# Swapping side chains in a minibinder for a Microvirga DUF1330 protein

The target was a DUF1330 domain-containing protein from Microvirga.

Target sequence: MTPEPIDQYTPEYTYEGFEIDEVPPEEFAAGIQQEVELIGGCVTASIWEGPPNAGMARVIVAFPDQKDLEVYIRRYYSEGDLDPEIIEQEVASIREI

Starting minibinder: SKEEERRENLEWFLEFLNEALEMVKNEEVTLYTINGVENFVKFLKKEGIDEKFAEEMEDFRDDLSKGKDKEKKEEHIELLEEAIEKVEKLLQ

A model of the two together, with the target as the first chain:
Amino acid sequence: MTPEPIDQYTPEYTYEGFEIDEVPPEEFAAGIQQEVELIGGCVTASIWEGPPNAGMARVIVAFPDQKDLEVYIRRYYSEGDLDPEIIEQEVASIREI
Amino acid sequence: SKEEERRENLEWFLEFLNEALEMVKNEEVTLYTINGVENFVKFLKKEGIDEKFAEEMEDFRDDLSKGKDKEKKEEHIELLEEAIEKVEKLLQ
Repeated sequence: MTPEPIDQYTPEYTYEGFEIDEVPPEEFAAGIQQEVELIGGCVTASIWEGPPNAGMARVIVAFPDQKDLEVYIRRYYSEGDLDPEIIEQEVASIREI
Repeated sequence: SKEEERRENLEWFLEFLNEALEMVKNEEVTLYTINGVENFVKFLKKEGIDEKFAEEMEDFRDDLSKGKDKEKKEEHIELLEEAIEKVEKLLQ
């Protein structure tokens, strides 16, 4: 079952920054898409960043509600040992626009 | 070619390491810094360039992830300067 299409102007709150090396952007983006669809988001782009042969896939996600975007960012980064202050800095940067 | 690819990667990392050095000096470490160091560690391991140095850079990434950038600032500056020198020599 495909999710209902989001109105072309509904996703306003984006985040560009989920990265992994040695995986085509399309493949990494598909994994992120599965996660974000559960909470109302979508992947809007995937790009290759860094050097052409040792860079990383970068994924841009969008949510119609900024709070859902913030929840996802916190969840994505919280399962490691990343300092919570760094996670909160990342969340704060999208609020400041 | 593989040699052109390696050189392009090294040039990118040289730029990144100089940016990271400024971020560490200015106490402006962010997720960008941490992710870039992680990729550099993976690059060093994949290329087999310097296993011991790759471990030191991995410890640096871990320090940054745990918020120890201010506590170990001078150590990290020295390590980044060493990384820059190593990459510059590889580009010669």

All structures here were modeled, and every effect on binding is a prediction drawn from them, with nothing measured.

## The Pro51 and Asp83 loops

The first variant, E5V+W12Q, scored below the starting design. On the binder's helix 1, Glu5 had only grazed the target's Asn53, while Trp12 lay against its Gly50 and Pro51. Glutamine offers no broad ring to cover such a loop, a plausible cost, but the variant had no reliable pose to inspect.

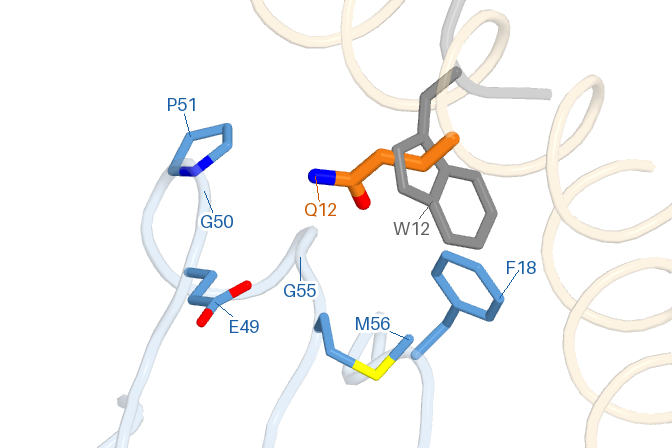
W12Q near the target's Gly50 and Pro51, with the old side chain in gray, the new one in orange and target residues in blue. Each close-up shows one of several predicted models, with close polar atoms joined by dashes; the text counts only contacts that most of the models share.

L31K+S65N was predicted to be harmful. Leu31, on the binder's helix 2, had nestled against the target's Tyr77, Leu82 and Glu90, and Ser65 on helix 3 had shared a backbone hydrogen bond with its Asp83. Lysine may suit that partly greasy patch poorly, though the model could not place this variant with confidence.

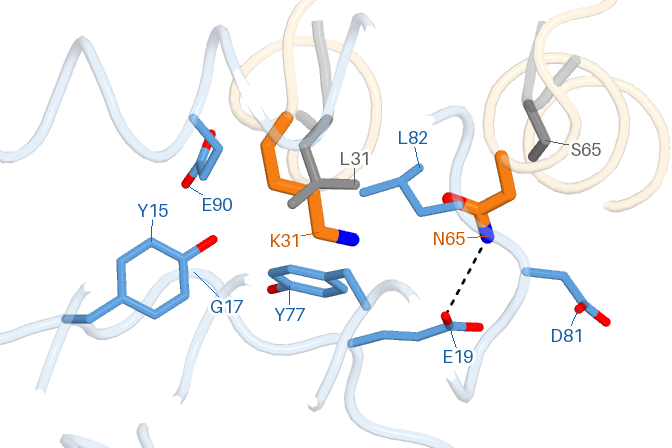
L31K+S65N with the target's Tyr77, Asp81, Leu82 and Glu90.

Next came E8Y+L64Q, which also scored below the start. The binder's Glu8 had just brushed the target's Pro51, and Leu64 its Ile86. Such faint contacts, and the variant's uncertain pose, left the drop unexplained.

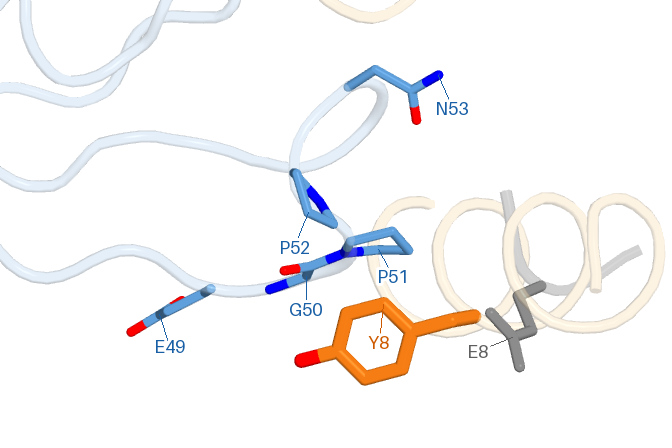
E8Y beside the target's Gly50, Pro51, Pro52 and Asn53.

With E5Y+W12F, the predicted harm was large. No dependable pose emerged, although phenylalanine kept an aromatic ring at the binder position facing the target's Gly50 and Pro51. Tryptophan's size or its ring NH may have mattered, but so may the accompanying tyrosine.

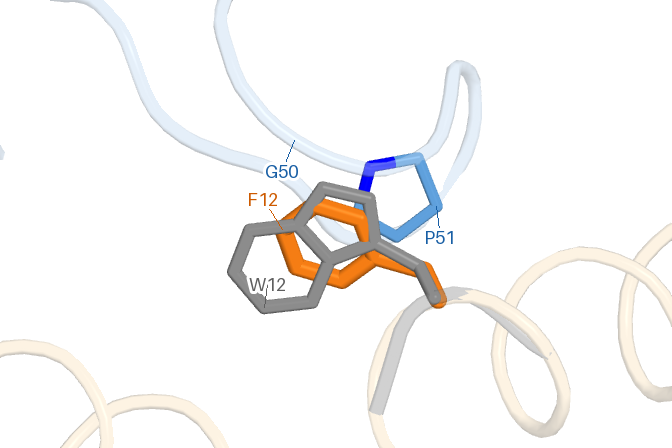
W12F by the target's Gly50 and Pro51, with the variant laid onto the earlier design's pose.

E5R+K66R scored below the start. The binder's Glu5 had been at the fringe of the target's Asn53, and Lys66 at the fringe of its Asp81 and Asp83. Arginine looks a natural partner for aspartates, yet the binding arrangement was unresolved and the contacts gave no explanation.

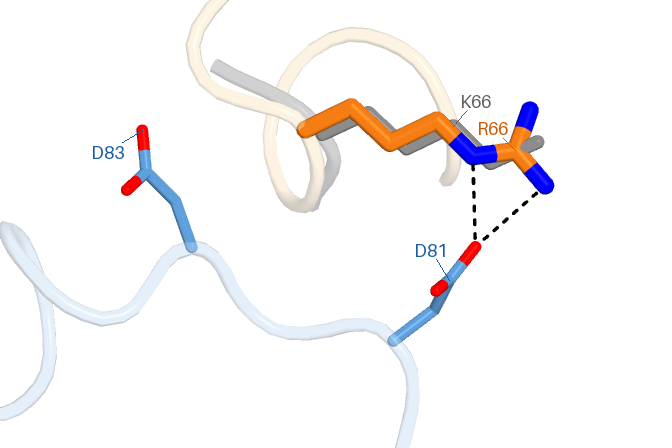
K66R near the target's Asp81 and Asp83.

## Around Asn53, Ala54 and Met56

F13H+K46R was predicted to be very helpful and became the current lead. On the binder's helix 1, Phe13 had lacked a steady partner, whereas His13 packed against the target's Ala54. On helix 2, Lys46 had hardly reached the target's Asn53, but Arg46 lay against it and hydrogen-bonded to its backbone. Arginine's flat tip, rich in hydrogen-bond donors, suits an exposed loop backbone. The swaps arrived together, so neither could claim the gain alone.

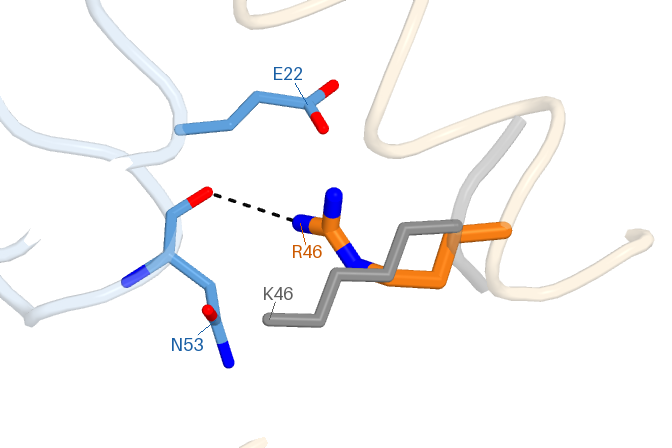
K46R with the target's Glu22 and Asn53.

Y32I+E38D scored far below this new lead. The binder's Tyr32 had rested on the target's Phe18 and Met56, but isoleucine found no lasting contact. Glu38 had packed on the target's Ile20, while the shorter Asp38 sat near the like charge of its Asp21. The binder's Asn35 also lost its hold on Phe18 and Ile20. Shorter reach and charge repulsion probably both counted.

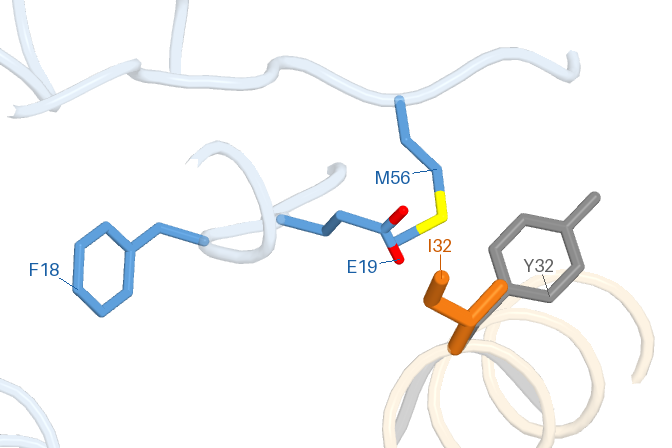
Y32I beside the target's Phe18, Glu19 and Met56.

## From Tyr77 to Glu90

For V29M+S65Y, the prediction was strongly harmful. In a binder loop, Met29 skimmed the target's Ile86 and Gln89 just as valine had. Tyr65 kept the backbone bond to the target's Asp83 and added packing on Gly80, Asp81 and Leu82, but the binder's Ile34 came away from Ile86. The bulky ring may have gained its contacts at the expense of the fit nearby.

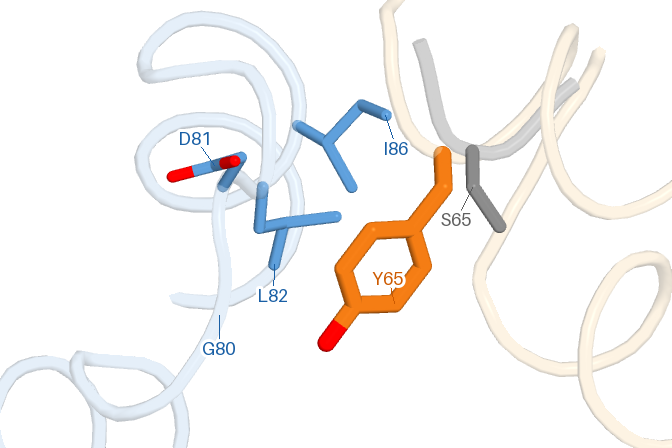
S65Y among the target's Gly80, Asp81, Leu82 and Ile86.

R46W+S65T likewise scored far below the current lead. The binder's Trp46 made no steady contact, giving up arginine's grip on the target's Asn53. Thr65 preserved the backbone bond to Asp83 and touched the target's Leu82. Elsewhere, the binder's Tyr32 left Phe18 and Met56, and its Asn35 lost a bond to Phe18's backbone. Those losses seem to have outweighed threonine's added packing.

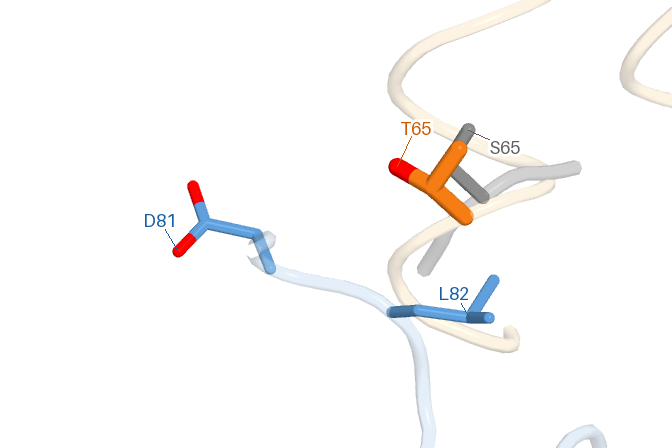
S65T next to the target's Asp81 and Leu82.

H13F+L31K, which restored the original phenylalanine, was predicted to be very harmful. The binder's Phe13 packed on the target's Ala54 as histidine had, but Lys31 kept only Tyr77, dropping Leu82 and Glu90. Packing also lapsed between the binder's Trp12 and Glu49, and between its Arg46 and Asn53. Lysine formed no salt bridge with Glu90, so it probably brought charge to the patch without compensation.

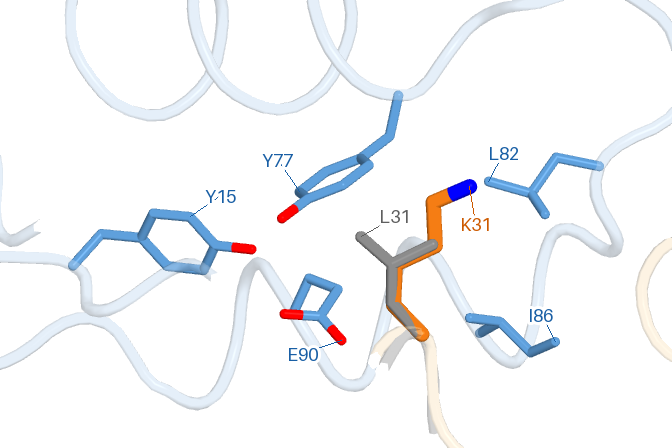
L31K with the target's Tyr77, Leu82, Ile86 and Glu90.

## Glu19, Glu49 and their neighbors

Y32R+K66A scored above the current lead and replaced it. Where the binder's Tyr32 had packed on the target's Phe18 and Met56, Arg32 formed salt bridges with Glu19 and Glu49, despite approaching the positive Arg58. Ala66, like the lysine before it, scarcely met the target. The binder's Asn35 traded Phe18 and Ile20 for a hydrogen bond to Glu19, and its Asn39 settled on Met56, though Ile34 left Ile86. Charge pairing is a reasonable explanation, but Y32R was never tested alone.

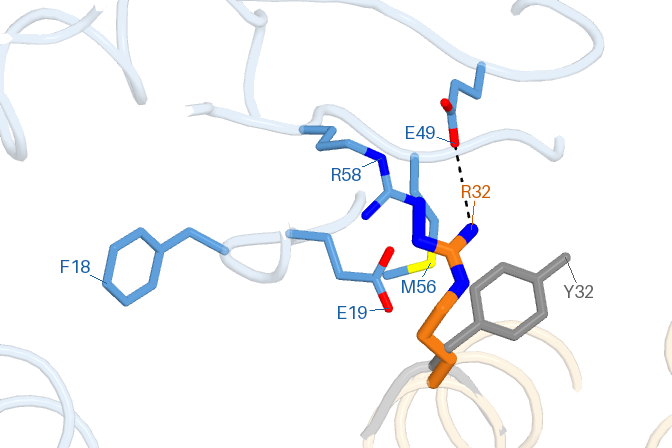
Y32R amid the target's Phe18, Glu19, Glu49, Met56 and Arg58.

A large predicted loss came with H13M+L64V. The binder's Met13 still packed on the target's Ala54, and Val64 remained as marginal to its Ile86 as leucine had been. The contacts did not account for the result.

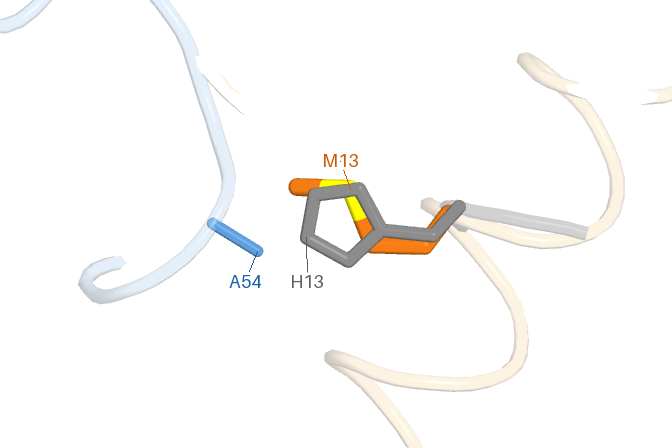
H13M facing the target's Ala54.

W12L+R32K fell far below the current lead. The binder's Trp12 had spanned the target's Glu49, Gly50, Pro51 and Ala54, hydrogen-bonding to Ala54's backbone, while Arg32 bridged Glu19 and Glu49. Leucine's side chain cannot donate that bond, and lysine lacks arginine's forked tip. Either could have mattered, but there was no trustworthy pose to check.

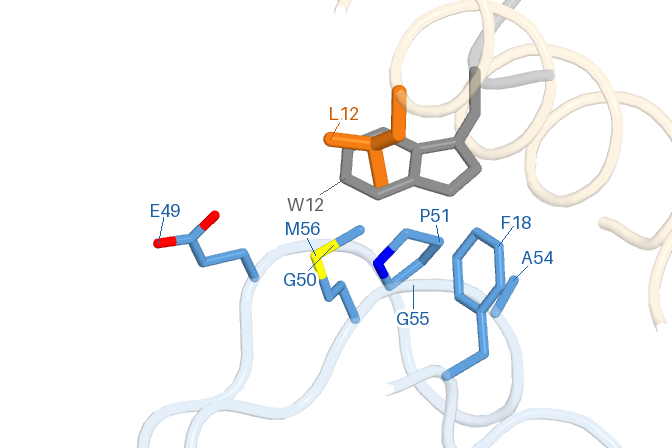
W12L by the target's Glu49, Gly50, Pro51 and Ala54.

## Along the binder's helix 2

L31P+N39A was predicted to be severely harmful. The binder's Pro31 kept the target's Tyr77 and Glu90, exchanging Leu82 for Ile86. Asn39 had bonded to the backbone of the target's Ala54 and packed on Met56, but alanine merely grazed Ala54. The binder's Asn35 and Lys42 also lost their polar links to Glu19 and Asp21, respectively. Losing these links may have been costly, and proline may have strained the helix.

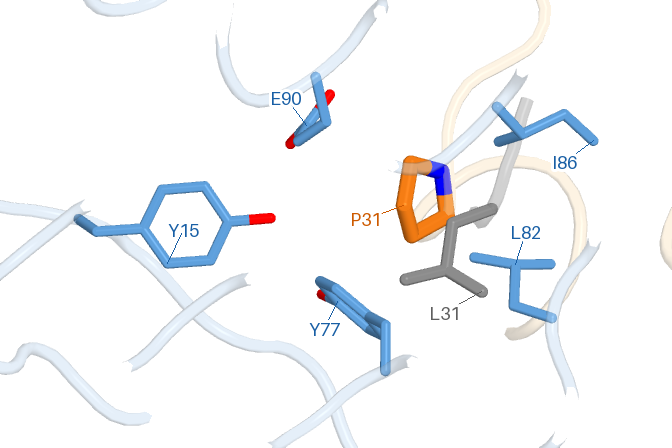
L31P with the target's Tyr77, Leu82, Ile86 and Glu90.

L31R+L64F also scored far below the current lead. The binder's Arg31 hydrogen-bonded to the target's Tyr77 and packed on it and Tyr13, abandoning Leu82 and Glu90, while Phe64 stayed peripheral to Ile86. The whole binder shifted, losing links to the target's Glu19, Asp21 and Met56 from positions 35, 42 and 39. New contacts formed, but the binder's Glu38 ended up near the target's Glu16. As with lysine, a long charged side chain seemed a poor match for position 31.

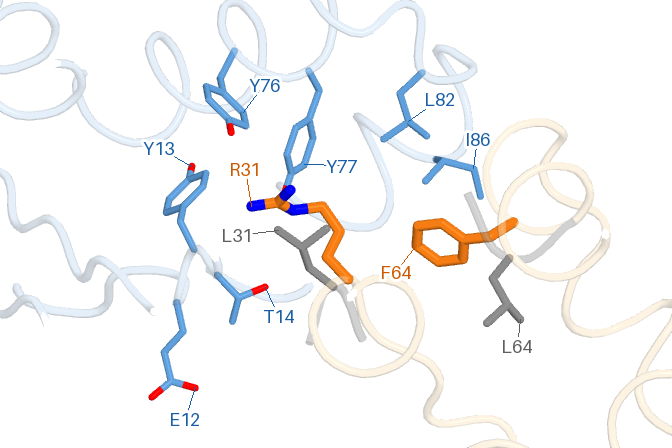
L31R+L64F near the target's Tyr13, Tyr77, Leu82 and Ile86, with the old binder laid onto the new pose.

The model predicted N35Y+K42R to be highly harmful. The binder's Asn35 had hydrogen-bonded to the target's Glu19 and packed on Met56, whereas tyrosine lay against Glu16 and Tyr77. Lys42 had paired with the target's Asp21 and Glu22, but arginine turned to Glu19 and Ile20. The original polar network was apparently worth more than its replacement.

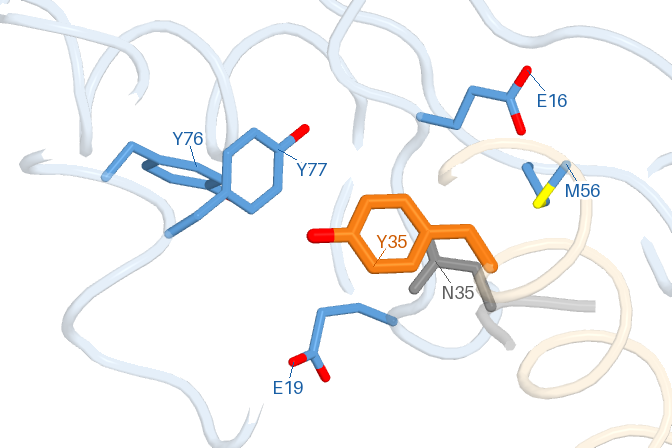
N35Y among the target's Glu16, Glu19, Met56 and Tyr77.

L31V+G67R scored above the current lead and was carried forward. The binder's Val31 gave up the target's Leu82 but held Tyr77 and Glu90, adding a backbone hydrogen bond to Glu90. In a binder loop, Gly67 had barely reached the target's Asp83. Arg67 lay along Asp83, Glu85 and Ile86, making a salt bridge with Glu85 and a hydrogen bond to Gln89. The binder's Ile34 regained Ile86, its Val29 backbone bonded to Gln89, and its Asn39 switched its hydrogen bond from Ala54 to Asp21. Compact valine may have let the helix settle while arginine engaged the acidic surface, though their contributions were not separated.

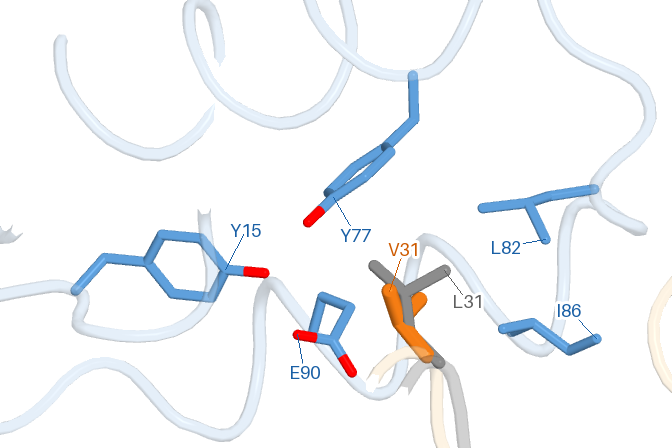
L31V against the target's Tyr77, Leu82, Ile86 and Glu90.

## The whole interface

The best design carried F13H+L31V+Y32R+K46R+K66A+G67R. It scored far above the start, with a confidently predicted interface.

Final sequence: SKEEERRENLEWHLEFLNEALEMVKNEEVTVRTINGVENFVKFLKREGIDEKFAEEMEDFRDDLSARKDKEKKEEHIELLEEAIEKVEKLLQ

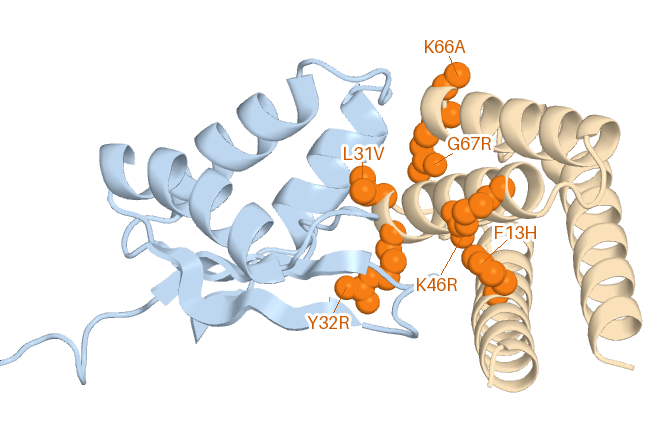
The final complex, with the target in pale blue, the binder in pale orange and side chains that differ from the start as orange spheres.

On the binder's helix 1, the predictions favor tryptophan at 12, covering the target's Glu49 to Pro51 and bonding to Ala54's backbone, with histidine at 13 against Ala54. On helix 2, they favor a compact nonpolar residue at 31 against Tyr77 and Glu90, and Ile34 on Ile86. Small polar side chains, Asn35 and Asn39, suit the target's Glu19, Asp21 and Met56.

They also favor well-placed positive charge on the binder: Lys42 for the target's Asp21, Arg46 for Glu22 and the Asn53 backbone, Arg61 for Asp81, and Arg67 for Glu85 and Gln89. The binder's Arg32 is less certain, since the final model retained its closeness to the target's Arg58 without the earlier salt bridges. Serine remains the preferred residue at binder position 65, where the backbone pairs with Asp83.

The predictions argue against smaller replacements for the binder's Trp12, long charged residues or proline at 31, larger side chains at 35 or 65, and shortening 38 to an aspartate beside the target's Asp21. Every variant carried two swaps, so these preferences are inferences from pairs.